# Shaping a helical minibinder against ferroxidase

The target is a ferroxidase, or possibly one domain of it: MADRSILSDDNETKRREIIEGLTRAYWMEIETVMSYIAASTNPDGVRAQEVIESLKRDIAEELGHAQQFAQRIKELYGQVPGSLEFKAEQNYLQPGPDQTDLTGLIRGVIQAERGAVDHYTRLIELCDGVDYVTQDMVIQILKDEEGHLRLFEGFLKEFEPRA

The starting design is a minibinder of 64 residues: RRRYLEETLRELQRILRQVQARLRAVNAAGSDSVWAQLDRENYRDQIAFVEENIRRVEARLAAL

Predicted starting complex, target first:
Amino acid sequence: MADRSILSDDNETKRREIIEGLTRAYWMEIETVMSYIAASTNPDGVRAQEVIESLKRDIAEELGHAQQFAQRIKELYGQVPGSLEFKAEQNYLQPGPDQTDLTGLIRGVIQAERGAVDHYTRLIELCDGVDYVTQDMVIQILKDEEGHLRLFEGFLKEFEPRA
Amino acid sequence: RRRYLEETLRELQRILRQVQARLRAVNAAGSDSVWAQLDRENYRDQIAFVEENIRRVEARLAAL
């Protein structure tokens, strides 16, 4: 009977697919760290403080996630790519001209968190039945991202006019 | 006021073209992998996000 371990030669094709997903997650977390440093530094105004503090806490958490993804890539016989392979994708988190525009910032963060939730959900599904260690790790990370999303959706309600 | 909105609009339009080009490239590669499928979904979502921001900036410009 074929070995059911994700580490076996029989699972190489699936393992490569999981490594691709982990590598994309690694870059997403690295870019998010960069984006959140800017987003937690640039805003002006007293109303910005809760958003800034939330983003600052998130920076450390996202860096920890990147390190978990990197370690798992190695454990699966992959290689964590060097910085020259990085391709920026977070157009929705670029600084705007108005440093008091919190609504725009919050919308950008929500877009980023939704992208993470979608990616991690798909990675969890890919691991089902074949890579339980990666699955468990990504489930724990998804919990953090869903929490972030819900928090920022709450911030948005306060800043958007109600009909 | 007008100047920064016009600059923002030009940058958003440039971004829209870039994301549209990325979507075309993913489609041209023809991969059916789960990650290619997610790329298509994500680029479509980014296009919608940028188009909404363009609409908001255009509305502000029209109100000047």

The site spans both helices and a loop. At one end, the target's Glu17, Glu20, Gly21, Arg24, His119, Arg122, Leu123 and Leu126 form a helical pocket around Trp35, on the binder's second helix. Further along that helix, Phe49 lies against the target's Tyr92, Arg107 and Gln111. Both binder helices meet the target loop that carries Ala88, Glu89 and Asn91.

All structures and binding effects described here come from calculation, not from experiment. Each round makes its substitutions in the template, the best design so far, and is judged against it.

## The helical pocket and the Glu89 loop

Round 1 changes the binder's Arg22, Trp35 and Phe49 all to Asn, and computed binding goes down sharply. In the template, Arg22 on the first helix hydrogen-bonds to the backbone of target Ala88 and forms a salt bridge with target Glu89, while the two aromatic rings supply broad packing surfaces. The variant cannot be placed reliably, so its contacts are unknown. A small amide is probably a poor replacement for a large ring, but the three effects cannot be separated.

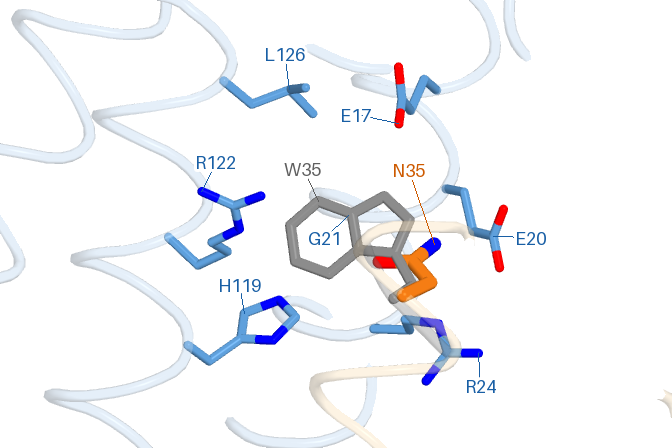
Trp35 to Asn is laid onto the template's pose among target residues including Arg24, His119 and Leu126, with the old side chain gray, the new one orange and the target's residues blue. Dashes in these pictures mark polar contacts in a single prediction; the text counts only contacts that most of the models share.

Round 2 makes two substitutions on the second helix, Asp45 to Asn and Gln46 to Lys, and the score is essentially unchanged. Asn45 removes a negative charge near target Asp118 and has no stable partner of its own. Lys46 still rests on target Tyr92 and adds a salt bridge and a backbone hydrogen bond to target Glu89. The cost of stripping water from these groups may cancel their benefit. The template stays.

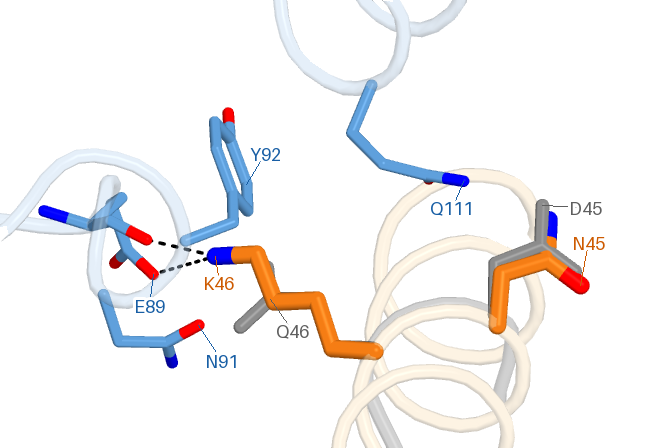
Gln46 to Lys and Asp45 to Asn appear with target Glu89, Asn91, Tyr92 and Gln111.

In round 3, Arg22 to Asp and Gln46 to Ser are predicted to be tolerated, with no gain, and are not kept. Asp22 gives up target Ala88 and Glu89 for a salt bridge to target Lys87. The shorter Ser46 only grazes target Asn91 and Tyr92, while binder Thr8 comes to rest on target Pro97. Having partners of both signs nearby may be what lets position 22 reverse its charge.

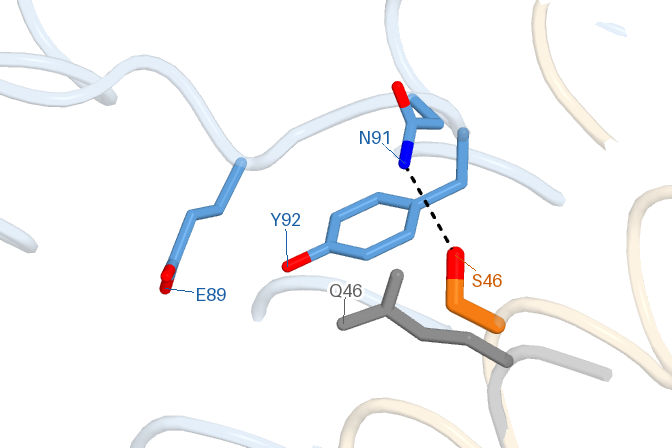
Gln46 to Ser is shown beside target Glu89, Asn91 and Tyr92.

Round 4 combines Trp35 to Ser, Phe49 to Leu and Arg56 to Tyr, and is strongly disfavored by the calculation. No dependable pose emerges. Serine is too small to reproduce the indole's packing in the pocket, and leucine lacks the flat face that Phe49 offers. Arg56, further along the second helix, lies against target Arg107 in the template. Tyrosine would remove that pairing of like charges, but any benefit is hidden here.

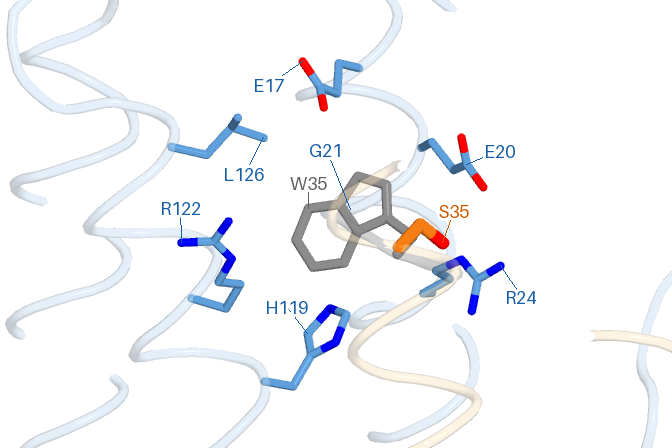
Trp35 to Ser is overlaid on the template's pose, with target residues including Glu17, Arg24, His119 and Leu126.

## Around the pocket and along the flanks

Round 5 takes Gln18 to Leu, Leu38 to Thr and Arg56 to Trp, and the result is inferior by the score. In the template, Gln18 on the first helix just brushes target Asn91, Leu38 leans on target His119 at the pocket's rim, and Arg56 meets target Arg107. The variant's placement is uncertain, so the contacts cannot tell us which change matters.

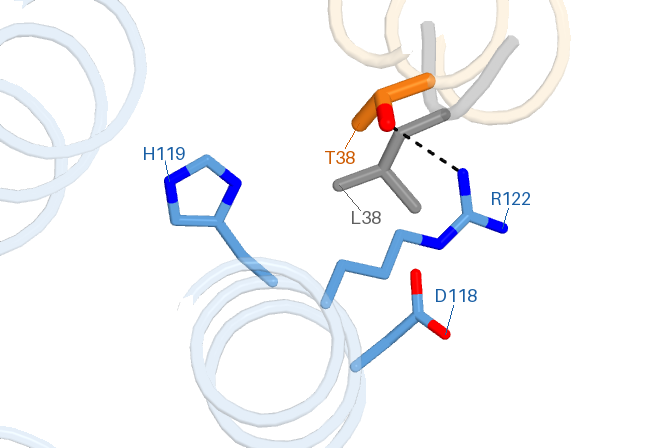
Leu38 to Thr is drawn with target Asp118, His119 and Arg122.

Val34 to Glu and Arg56 to Lys, in round 6, give a predicted loss. Val34 sits against target Arg122, where a glutamate might form a salt bridge, although the acidic target Glu17 is also close. Lys56 keeps the positive charge but loses the flat guanidinium group that can stack with target Arg107. Either could contribute, and there is no trustworthy pose to decide between them.

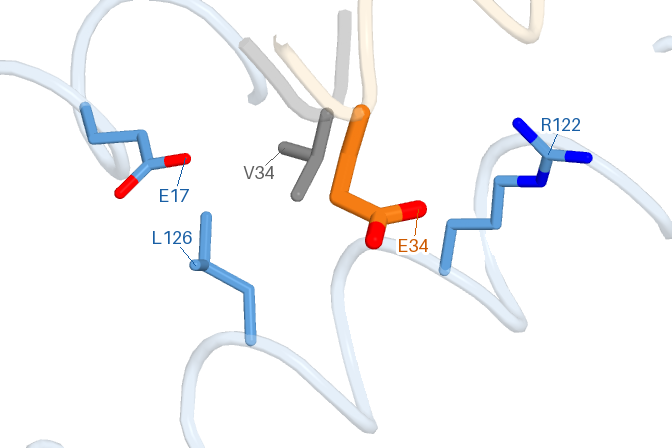
Val34 to Glu is seen near target Glu17, Arg122 and Leu126.

Round 7 pairs Arg1 to Asp with Trp35 to Asn and is predicted to be severely damaging. Again the binder finds no convincing position. Arg1, at its N-terminus, has no lasting contact with the target, so suspicion falls on Trp35, though it is not strictly isolated. The indole suits this pocket, lying over target Gly21 and against the surrounding side chains, with a hydrogen bond to the backbone of target Glu17.

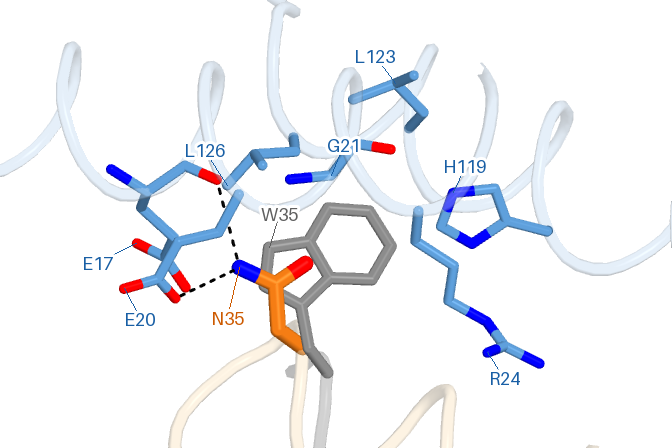
Trp35 to Asn is shown among target Glu17, Glu20, Gly21, Arg24, His119, Leu123 and Leu126.

With Arg22 to Lys, Tyr43 to Met and Asp45 to Glu in round 8, computed binding goes down. Methionine has no hydroxyl to replace the hydrogen bond from Tyr43, on the second helix, to target Glu89. Glu45 could carry its charge closer to target Asp118, while Lys22 retains the charge needed to pair with Glu89. These are inferences from the template, because the variant's pose is unresolved.

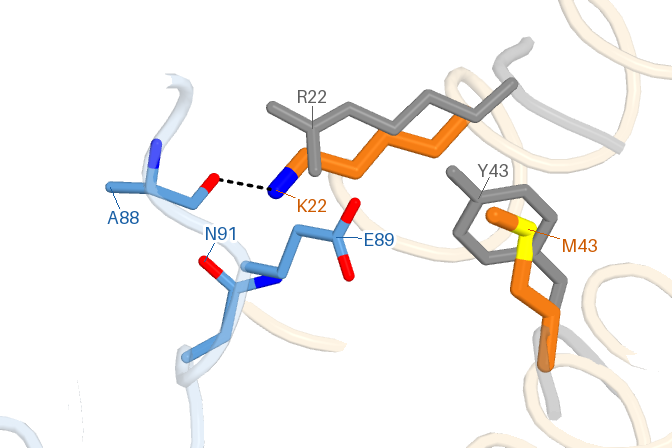
Arg22 to Lys and Tyr43 to Met appear beside target Ala88, Glu89 and Asn91.

Round 9 brings Glu7 to Ala, Leu38 to Ser and Val50 to Gln, and is superior by the score. Ser38 lies against target Arg122, where leucine met His119. Gln50 just reaches target Asn91 and Tyr92, which valine did not, and binder Asn53 gains a hydrogen bond to target Arg107. Position 7 has no persistent contact in either form. A small reseating of the second helix could explain the gain, and all three substitutions enter the template.

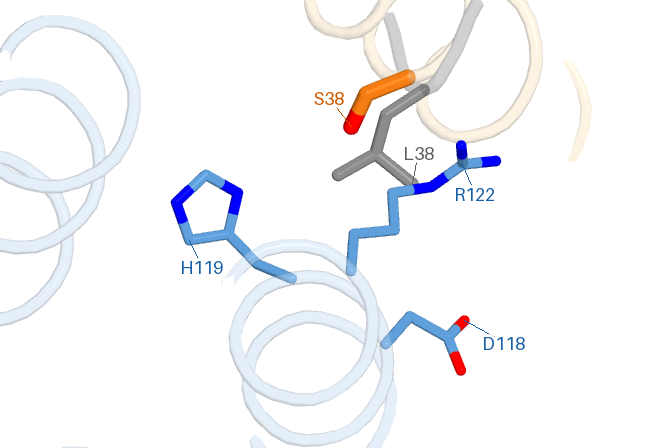
Leu38 to Ser is drawn with target Asp118, His119 and Arg122.

## The Asn91 loop and the Arg107 surface

Round 10 alters the first helix with Leu12 to His, Ile15 to Leu and Arg22 to Lys, a set favored by the calculation. Locally little changes: position 12 stays out of contact, Leu15 meets target Asn91 as isoleucine did, and Lys22 keeps the links to target Ala88 and Glu89. On the second helix, however, Gln46 now hydrogen-bonds to the backbone of target Glu89, and Gln50 settles against target Asn91 and bonds to its backbone. The benefit may therefore be indirect. All three are carried forward.

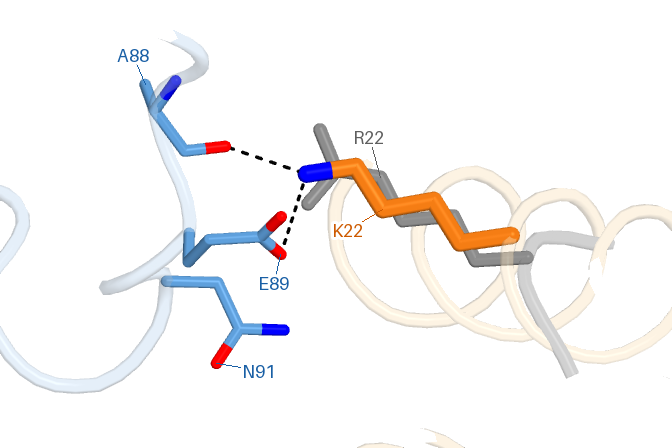
Arg22 to Lys is shown with target Ala88, Glu89 and Asn91.

In round 11, Ser38 to Ala, Asp45 to Asn and Phe49 to Asn produce a predicted loss. Ala38 keeps the contact with target Arg122, and Asn45 only skims target Gln111. Phe49 covered target Tyr92, Arg107, Gly108 and Gln111, whereas Asn49 retains just Gln111. Binder Gln50 and Asn53 lose their recently gained hydrogen bonds, although Ala7 reaches target Pro97. The missing ring seems the likeliest cause.

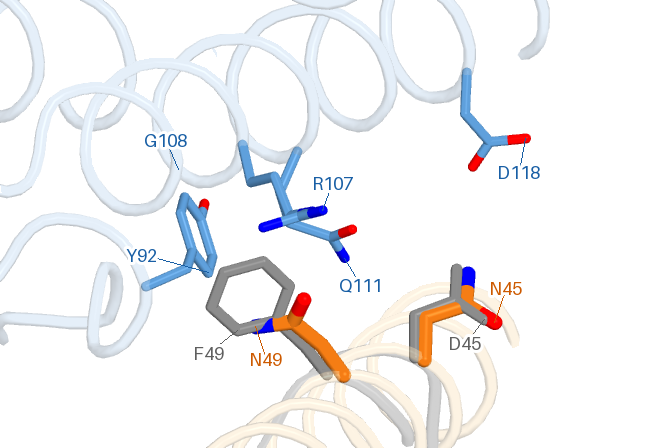
Phe49 to Asn and Asp45 to Asn appear with target Tyr92, Arg107, Gly108, Gln111 and Asp118.

Round 12 tries Phe49 to Leu with Glu52 to Arg, and is far inferior by the score. Leu49 also holds only target Gln111, and Arg52 loses the glutamate's faint contact with target Arg107. Binder Gln46 and Gln50 lose hydrogen bonds to the target loop, while Ala7 again meets target Pro97. Hydrophobicity alone appears insufficient at position 49, and an added positive charge near Arg107 may deepen the loss.

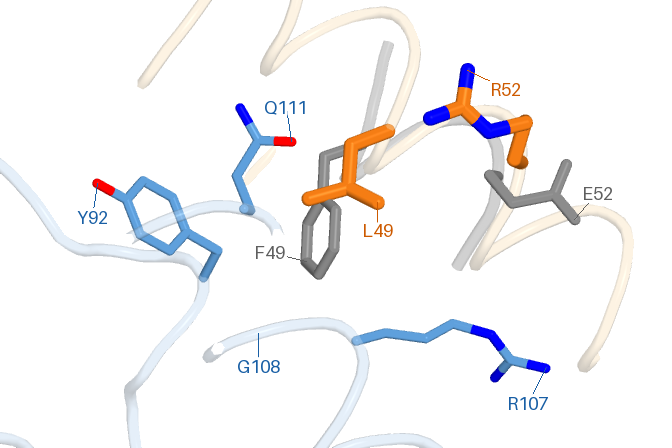
Phe49 to Leu and Glu52 to Arg are seen with target Tyr92, Arg107, Gly108 and Gln111.

Val19 to Arg and Asp45 to Glu, in round 13, are disfavored by the calculation. Val19 on the first helix hardly reached target Asn91. Arginine lies against it and against target Glu89, to which it adds a salt bridge and a backbone hydrogen bond. But binder Lys22 and Gln46 lose their bonds to the loop's backbone, and Tyr43 loses its packing against Glu89. Arg19 seems to displace existing partners, and Glu45 still faces the like charge of target Asp118.

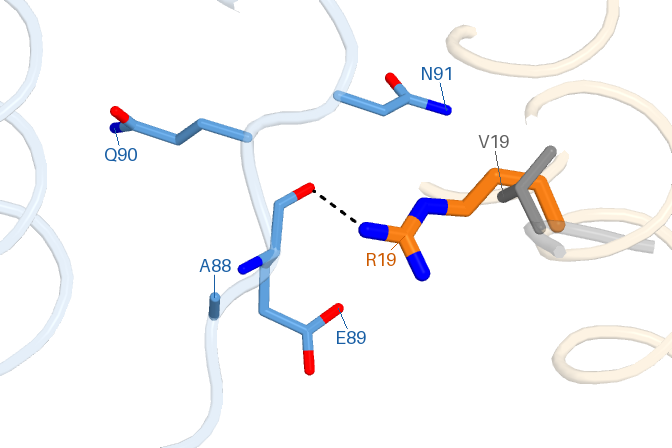
Val19 to Arg is shown beside target Ala88, Glu89, Gln90 and Asn91.

Round 14 makes Lys22 to Arg, Val34 to Ile and Asp45 to Asn, and computed binding holds about level. Arg22 keeps the backbone bond to target Ala88 but lacks the salt bridge to Glu89. Ile34 rests on target Glu17, which valine only brushed, and Asn45 removes the charge beside target Asp118. Small gains and losses may cancel, and the template is unchanged.

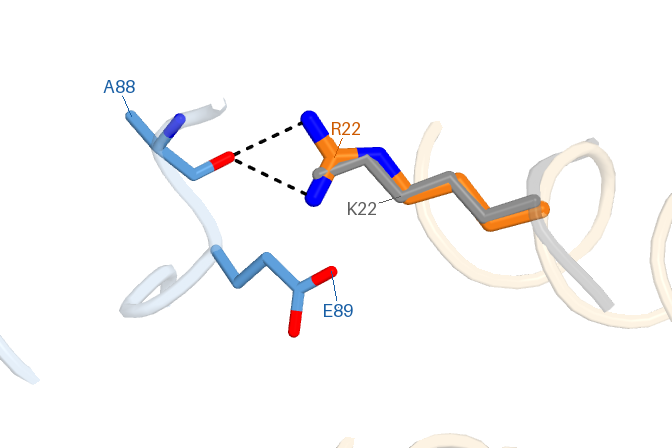
Lys22 to Arg is drawn with target Ala88 and Glu89.

In round 15, Lys22 to His, Phe49 to Ser and Glu52 to Trp bring a large predicted loss. His22 scarcely reaches target Glu89 and drops the bond to Ala88, while Ser49 keeps only a glancing contact with target Gln111. Binder Gln46 and Gln50 again lose hydrogen bonds to the loop. Trp52 does lie on target Arg107, but a ring one turn away from position 49 does not rescue this combination.

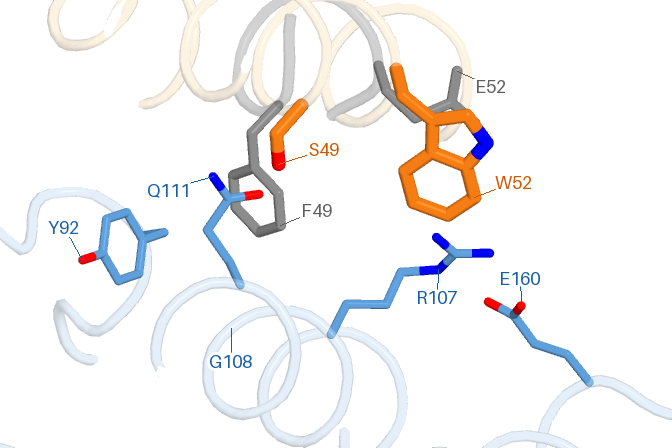
Phe49 to Ser and Glu52 to Trp appear with target Tyr92, Arg107, Gly108, Gln111 and Glu160.

## The two ends of the interface

Round 16 takes Trp35 to Phe, Phe49 to Tyr and Arg56 to His, and computed binding goes down steeply. Phe35 stays in the pocket but loses the hydrogen bond to target Glu17 and the packing with Arg122 and Leu123. Tyr49 keeps most of the old neighbors but loses target Gly108, perhaps because its hydroxyl shifts the ring. His56 gives up both target Arg107 and the salt bridge that the template's arginine makes with target Glu160. Binder Gln50 and Asn53 lose hydrogen bonds as Ala7 meets target Pro97. Keeping both rings aromatic is not enough here, though the blame cannot be divided.

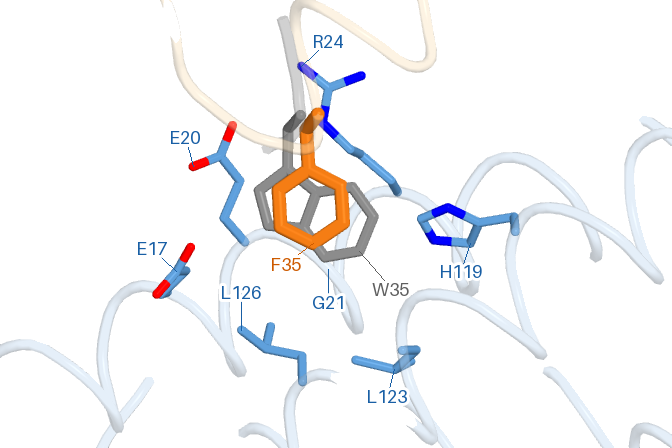
Trp35 to Phe is shown among target Glu17, Glu20, Gly21, Arg24, His119, Leu123 and Leu126.

Tyr4 to Leu and Val34 to Ile, in round 17, are predicted to be advantageous. Near the start of the first helix, Tyr4 only grazed target Pro97, whereas leucine fits against both Pro97 and Asp98. Ile34 again rests on target Glu17. Proline's nonpolar ring is a natural partner for leucine, and Ile34 belonged to a neutral set in round 14, but neither substitution is tested alone. Both are kept.

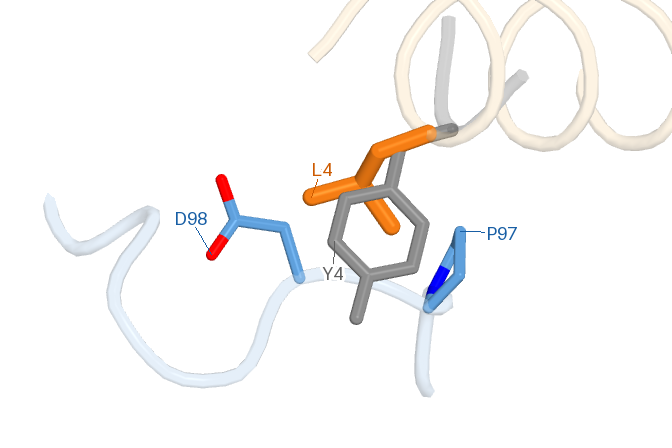
Tyr4 to Leu is seen beside target Pro97 and Asp98.

## The whole interface

The design from round 17 is the best overall, far superior to the start by the score and with a confidently predicted interface. It carries Tyr4 to Leu, Glu7 to Ala, Leu12 to His, Ile15 to Leu, Arg22 to Lys, Val34 to Ile, Leu38 to Ser and Val50 to Gln.

Its sequence is: RRRLLEATLREHQRLLRQVQAKLRAVNAAGSDSIWAQSDRENYRDQIAFQEENIRRVEARLAAL

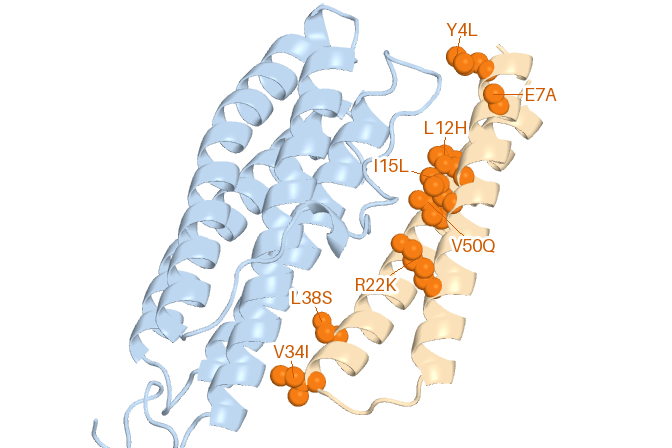
The whole final complex has the target in pale blue and the binder in pale orange, with side chains that differ from the start as orange spheres.

The predictions favor a binder with two aromatic anchors: tryptophan at 35 in the helical pocket, and phenylalanine at 49 across target Tyr92, Arg107, Gly108 and Gln111. Every variant replacing either is disfavored, though always in company with other substitutions.

Along the target loop from Ala88 to Tyr92, they favor side chains that donate hydrogen bonds, often to the backbone, as supplied by binder Lys22, Tyr43, Gln46 and Gln50. Binder Asp39, Glu41 and Arg56 pair with the opposite charges of target Arg24, Arg122 and Glu160 respectively, and Asn53 bonds to target Arg107. At the margins, the preferred design has aliphatic side chains at 4, 15 and 34, and a small serine at 38.

The calculations argue against shrinking either anchor and, less firmly, against replacing Arg56, lengthening Asp45 to glutamate or crowding the loop with arginine at 19. Neutralizing Asp45 brings no evident predicted gain in the combinations tried. On this target, a new contact appears most useful when it leaves the anchors seated and the hydrogen bonds to the loop intact.